# Designing a minibinder for MftB, step by step

The target is the mycofactocin biosynthesis chaperone MftB.

Target sequence: MPTTVSKPAHIKFRREADGGLVYDHENYGYEDASMYAVSDTVIDVLEFVDGERSRESVEAEFSPAVVETLLQRGVLSDGE

Starting binder sequence: SNAVLIATLKEIFRDALKKGVPITRKIMRDYFKKYSAKEVKQSFEDQIKKYKDDSDDKKYYEFLKNMVFGQ

The two are predicted to dock like this:
């Protein structure tokens, strides 16, 4: 079966004038927990992912490297 | 003022993006050190009041306020 990618429920993102921010909305208080300033491309990926797209379709629209990075950082999930 | 808050946040975000580093509580607090804590807190509260109680924008600015002033 094709692998679907989604955004984990605790991950929020926000587009800004230059790129945007990714953060754990419910993560208060950890000294090294944080927001991540990300490129416009990352925000474009996060807007494109609607919970029904296959990993392959997201990789075709953007790149395998971007998708792999976001999966490794836990910003995207493939259900594995 | 809210203008100072917004300009400071933009500076923090731009610098973090350029450096490729996460925006930590320490970074947020370091940038706001040069301003009165009372005035910064009031600016966050004023910004938060602009939004509906269940909106993502209100939750976002509450999150930012907590990064600077929370435990």
């Amino acid at each position: 079966m094709p692998t679907t990618v989604s955004k984990p429920a605790h991950i929020k993102f926000r587009r800004e004038a230059d790129g945007g921010l990714v953060y754990d909305h419910e993560n208060y208080g950890y000294e090294d927990a944080s927001m991540y300033a990300v490129s416009d491309t990352v925000i474009d990926v996060l807007e494109f992912v609607d919970g029904e797209r296959s990993r392959e379709s997201v990789e075709a629209e953007f790149s395998p490297a971007v998708v792999e990075t976001l999966l490794q950082r836990g910003v995207l999930s493939d259900g594995e | 003022s809210n203008a100072v808050l917004i300009a400071t946040l933009k500076e923090i975000f731009r610098d973090a993006l350029k450096k490729g580093v996460p925006i930590t509580r320490k970074i947020m607090r370091d940038y706001f050190k040069k301003y009165s804590a009372k005035e910064v807190k009031q600016s966050f509260e004023d910004q938060i009041k602009k939004y509906k109680d269940d909106s993502d924008d209100k939750k976002y600015y509450e999150f930012l306020k907590n990064m600077v002033f929370g435990q």

All structures and outcomes here are computed rather than measured, so real binding may differ.

## Step 1: R25->D

Problem: Consider R25->D in the binder's second helix. Does it raise, lower, or preserve predicted binding?

Solution: It preserves it. The arginine only grazes the target loop at G29, Y30 and E31, and aspartate does much the same, also brushing target A33. Such loose contact may explain why reversing the charge matters so little. The starting design remains the best design so far.

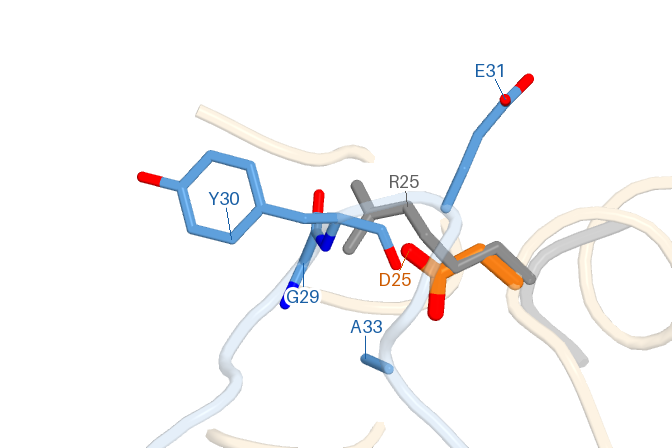
R25->D beside target G29, Y30, E31 and A33, with the old side chain gray, the new one orange and target residues blue. Dashes in these pictures mark polar contacts in a single prediction; the discussion ignores those that don't recur across predictions.

## Step 2: N66->Q

Problem: Suppose the budget covers only variants that improve binding. Does N66->Q, in the binder's fourth helix, qualify?

Solution: It doesn't; predicted binding is flat. Glutamine carries the same amide as asparagine on a slightly longer side chain, and both rest against target Y28. The extra reach appears to add nothing, so the mutation is left behind.

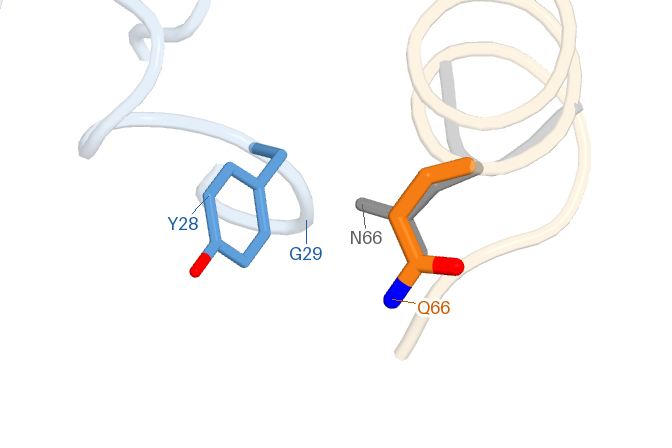
N66->Q with target Y28 and G29.

## Step 3: K59->N and N66->G

Problem: What do K59->N and N66->G, both in the fourth helix, do to binding?

Solution: They strengthen predicted binding. Binder N59 settles against target H25, which the lysine only skimmed. Binder G66 gives up the packing on target Y28, keeping faint contact with it and G29.

Elsewhere, binder R25 and R29 form salt bridges with target E31, and target M35 gains contact with binder Y60 while losing it with M67. The new charge pairs may contribute, but neither mutation can be credited alone. Both carry forward in the new best design so far.

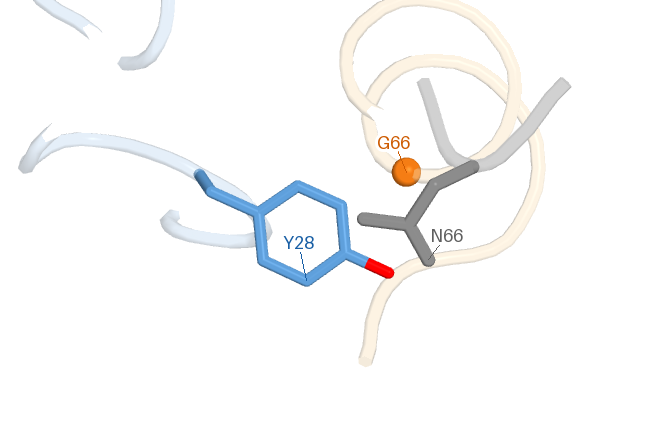
N66->G next to target Y28.

## Step 4: L17->Y and F63->K

Problem: Consider L17->Y in the first helix together with F63->K in the fourth. Do they raise, lower, or preserve binding?

Solution: They lower it in the prediction. Binder Y17 keeps the leucine's contact with target A37 and exchanges D18 for V38 and S39. Binder K63 still reaches target Y23 and Y28, but loses the phenylalanine's contacts with H25 and M35. The salt bridge from binder R29 to target E31 also goes.

A flexible, charged chain is plausibly a poor substitute for a ring here, though the two mutations' effects cannot be separated. Neither is kept.

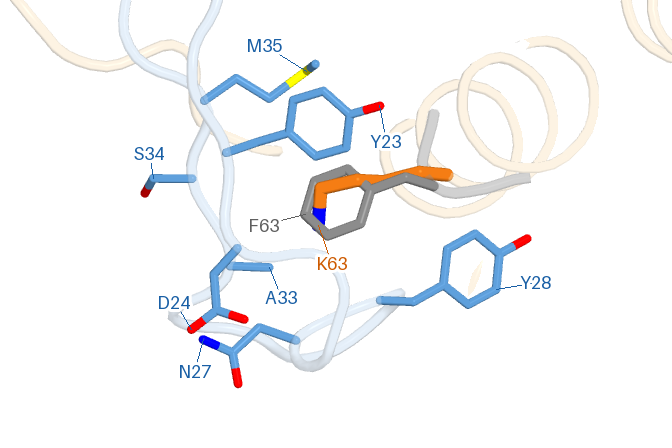
F63->K among target residues including Y23, Y28 and M35.

## Step 5: F63->L

Problem: Only variants that improve binding make the cut. Does F63->L?

Solution: It doesn't; computed binding goes down. Leucine holds on to target Y23, Y28 and M35 but misses H25, and binder R25 and R29 lose their salt bridges to target E31. Being hydrophobic seems insufficient at this position, where a broad, flat ring can span more of the surface. The binder keeps F63.

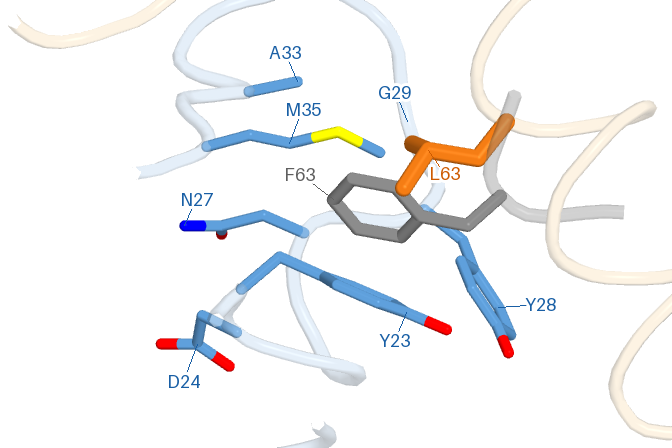
F63->L with target Y23, Y28, M35 and their neighbors.

## Step 6: R25->F and Y60->E

Problem: What happens to binding with R25->F in the second helix and Y60->E in the fourth?

Solution: Predicted binding weakens sharply. Beforehand, binder R25 pairs with target E31 and hydrogen-bonds to the backbone of G29, while binder Y60 lies against target R14, L21, Y23 and M35. The variant cannot be placed reliably on the target, so its contacts are unknown.

Phenylalanine cannot form a salt bridge, and glutamate brings charge to a largely nonpolar patch. Either or both could be responsible, and both are dropped.

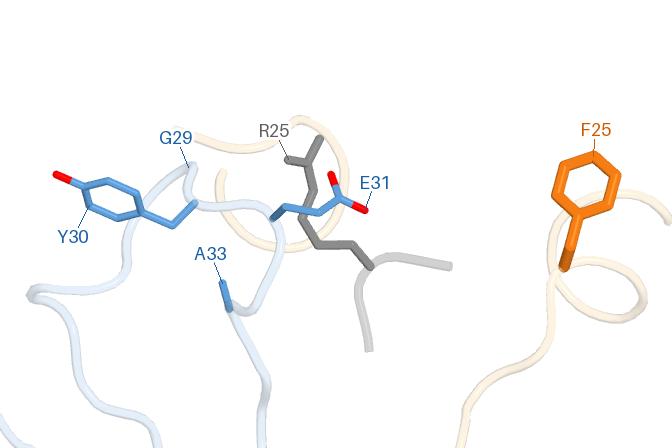
R25->F laid onto the earlier design's pose, beside target G29, Y30, E31 and A33.

## Step 7: Y60->W

Problem: Consider Y60->W. Does a larger ring raise, lower, or preserve binding?

Solution: It lowers modelled binding. Tryptophan touches the same target residues, R14, L21, Y23 and M35, but the hydrogen bond from this position's backbone to Y23 disappears. Binder F63 also loses target H25 and M35, even as binder M28 and M67 pick up M35. The added bulk probably disturbs the neighboring fit, and Y60 stays.

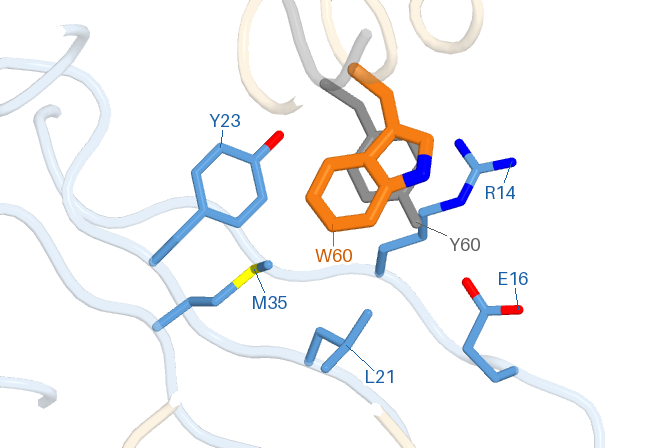
Y60->W with target R14, E16, L21, Y23 and M35.

## Step 8: Y60->F

Problem: With a budget for improvements only, does Y60->F qualify?

Solution: It doesn't; expected binding is level. Phenylalanine retains the packing on target R14, L21 and Y23, though not the backbone hydrogen bond. Contact with target M35 passes to binder M67, and binder Q71 lets go of target Y28. Ring size appears to matter more here than the hydroxyl. The best design so far keeps its tyrosine.

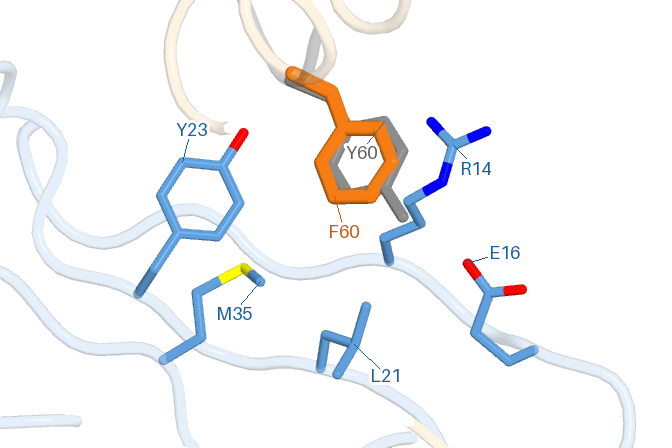
Y60->F beside target R14, E16, L21, Y23 and M35.

## Step 9: Y61->A

Problem: What does Y61->A, one position along the fourth helix, do to binding?

Solution: Nothing notable; predicted binding holds steady. The tyrosine only brushes target R14, and alanine makes no lasting contact. Nearby, binder M28 replaces Y60 against target M35, and binder M67 reaches target A33. Position 61 seems peripheral enough to spare a whole ring. With no gain, the mutation is not kept.

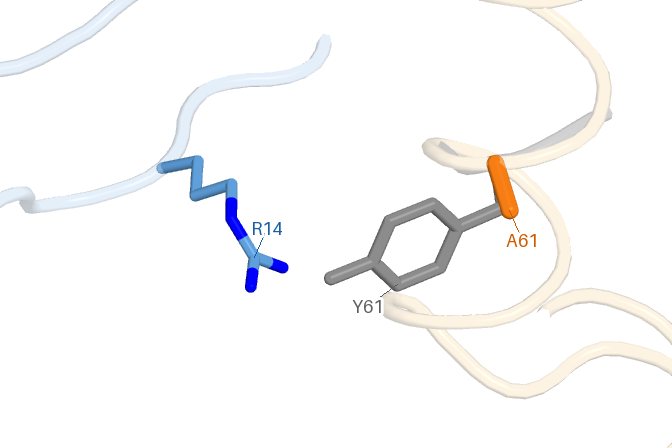
Y61->A near target R14.

## Step 10: M67->D

Problem: Consider M67->D, late in the fourth helix. Does it raise, lower, or preserve binding?

Solution: It lowers predicted binding by a wide margin. Methionine rests on target S34, whereas aspartate merely grazes target M35. Both salt bridges to target E31 vanish, along with binder Y60's contact with M35.

A short carboxylate is costly to shield from water and may also be repelled by target E31, which could explain the damage. The binder retains M67.

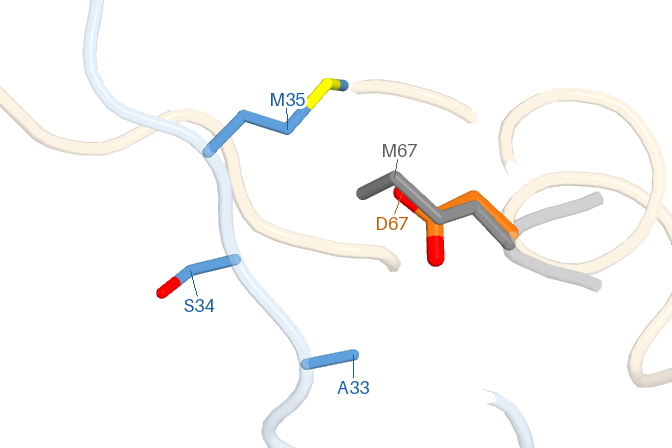
M67->D with target A33, S34 and M35.

## Step 11: F63->Y

Problem: If only stronger binders are worth making, does F63->Y qualify?

Solution: It qualifies; predicted binding goes up. Tyrosine preserves the ring's contacts with target Y23, H25, Y28 and M35, and adds a hydrogen bond to the backbone of target S34. Binder N59 also gains hydrogen bonds to target Y23 and H25, and binder M67 meets target A33.

The likely advantage is that the hydroxyl finds a polar partner at no cost in aromatic packing. This becomes the best design so far.

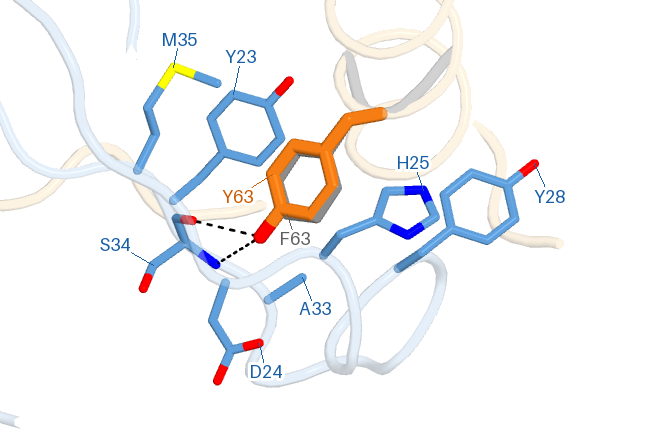
F63->Y among target residues including Y23, H25, Y28, S34 and M35.

## Step 12: Y63->E

Problem: What does Y63->E do to binding?

Solution: It greatly weakens computed binding. Glutamate still touches target Y28 and M35, but loses Y23, H25 and the hydrogen bond to S34. Binder R25 and R29 no longer form salt bridges with target E31. A charged carboxylate offers neither a broad ring nor a hydrogen to donate, which probably makes it a poor match. Y63 stays.

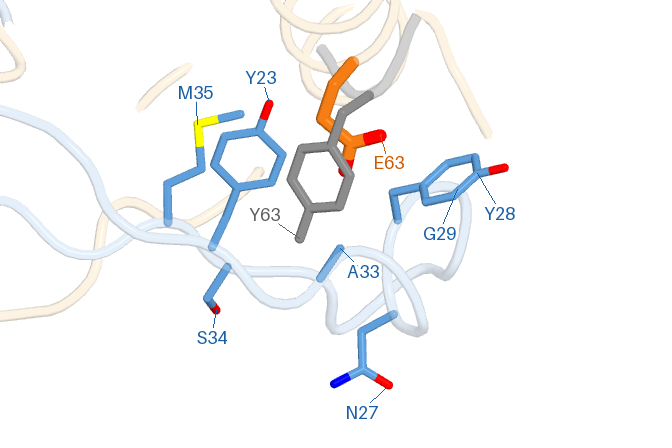
Y63->E with target Y23, Y28, S34, M35 and nearby residues.

## Step 13: R29->P

Problem: Consider R29->P in the second helix. Does binding rise, fall, or stay put?

Solution: It is predicted to fall. Arginine forms a salt bridge with target E31, while proline has no stable contact with the target. Binder N59 also loses its hydrogen bonds to target Y23 and H25, as does binder Q71 to target Y28.

Proline lacks a backbone amide hydrogen, so a disturbed helix may add to the cost of losing the charge. R29 is retained.

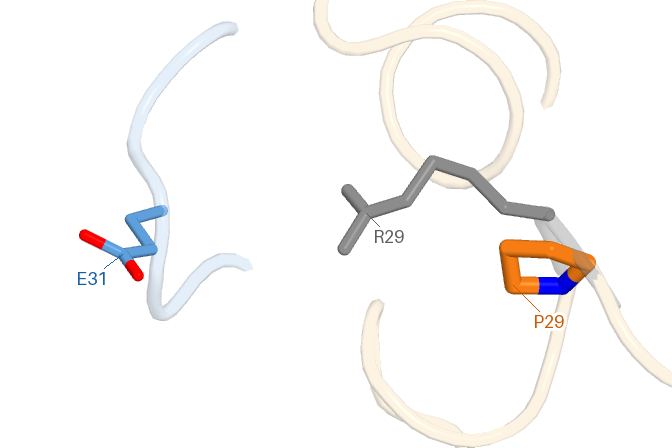
R29->P beside target E31.

## Step 14: G66->E

Problem: Does G66->E earn a place in a budget reserved for better binders?

Solution: It doesn't; modelled binding is about the same. Glutamate leans on target Y28 and G29, which glycine hardly reaches, but binder N59 loses its hydrogen bonds to target Y23 and H25. Binder R25 shifts its hydrogen bond from the backbone of target G29 to that of Y30. The gains and losses may simply cancel, and G66 remains.

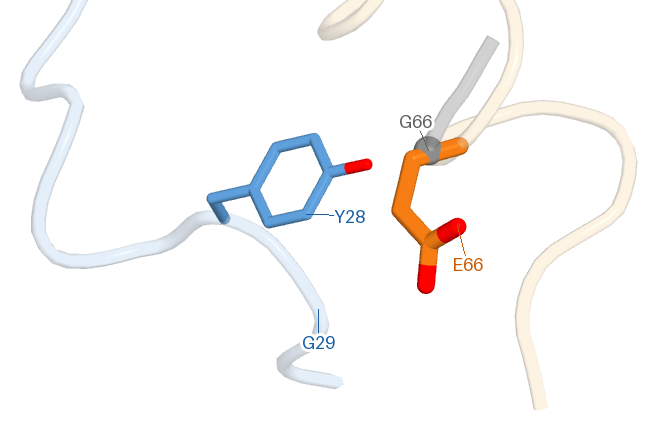
G66->E with target Y28 and G29.

## Step 15: Y61->F and Y63->M

Problem: What do Y61->F and Y63->M together do to binding?

Solution: They weaken predicted binding severely. Binder F61 loses the tyrosine's glancing contact with target R14. Binder M63 keeps target Y23, Y28 and M35, but gives up H25 and the hydrogen bond to S34. Binder R25 also loses its hold on target G29 and A33.

Earlier steps make the missing ring at position 63 the likelier cause, although this pair does not isolate it. Neither mutation carries forward.

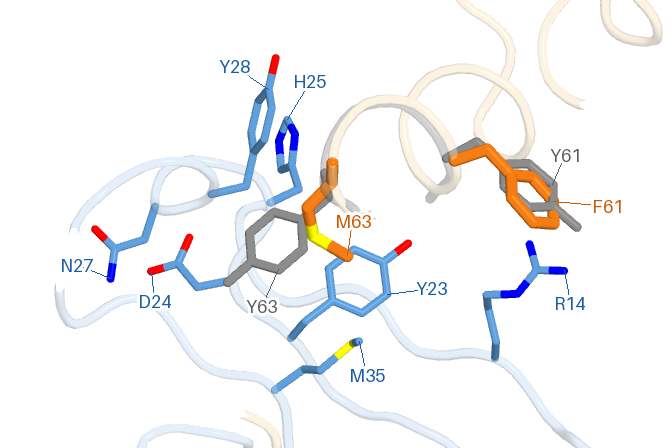
Y63->M and Y61->F with target residues including R14, Y23, H25, Y28 and M35.

## Step 16: L64->A

Problem: Consider L64->A in the fourth helix. Does it raise, lower, or preserve binding?

Solution: It raises predicted binding. Leucine sits against target M35, while alanine makes no steady target contact. Binder M28 and M67 now pack against M35 instead. Binder N59 trades its side-chain hydrogen bonds to target Y23 and H25 for one from its backbone to Y23.

Alanine's own contacts don't explain the gain, but a smaller residue may let its neighbors fit more closely around target M35. The mutation is kept.

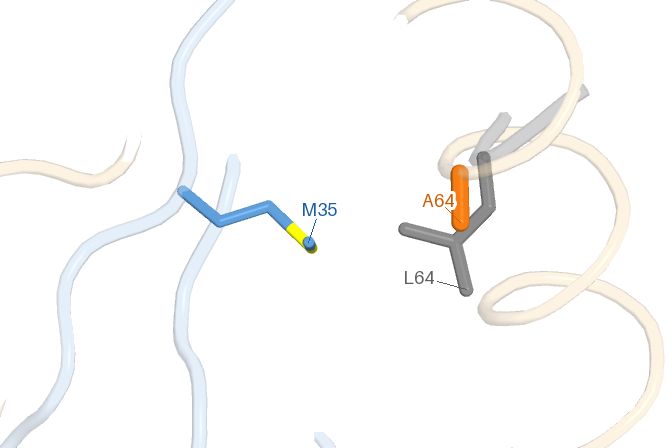
L64->A next to target M35.

## The resulting design

The best design overall carries K59->N, F63->Y, L64->A and N66->G. Its predicted binding is far better than the starting design's, and its interface is modelled with confidence.

Final binder sequence: SNAVLIATLKEIFRDALKKGVPITRKIMRDYFKKYSAKEVKQSFEDQIKKYKDDSDDKNYYEYAKGMVFGQ

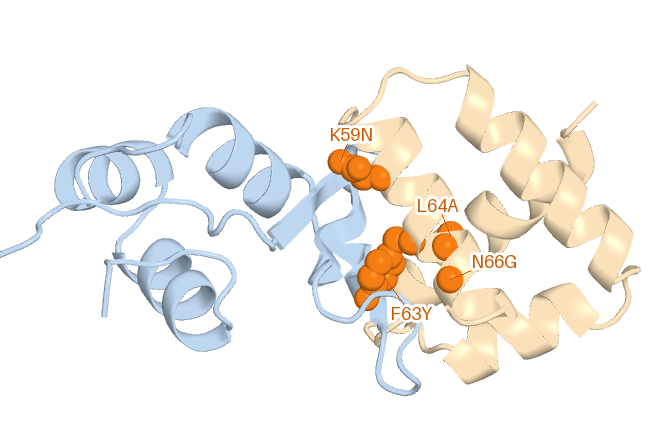
The whole final complex, with the target pale blue, the binder pale orange and side chains that differ from the start as orange spheres.

## What MftB wants from a binder

The predictions favor two aromatic anchors on the binder's fourth helix. Position 63 does best with tyrosine, which spans target Y23, H25, Y28 and M35 and hydrogen-bonds to the backbone of D24 and S34. Position 60 accepts tyrosine or phenylalanine against target R14 and L21.

Around target M35, the favored arrangement has binder M28 and M67 in contact and a small alanine at 64. Binder R25 and R29 supply positive charge for target E31. Binder N59 and G66 are favored as a pair, though position 66 tolerates other residues, as does 61.

Other modelled contacts are never varied alone. Binder F13 and L17 cover a nonpolar patch including target L21, A37 and V38, binder I23 pairs backbone to backbone with target M35, and binder D57 forms a salt bridge with target R14.

The predictions argue against removing the ring at binder position 63, enlarging 60 to tryptophan, placing aspartate at 67 or putting proline at 29.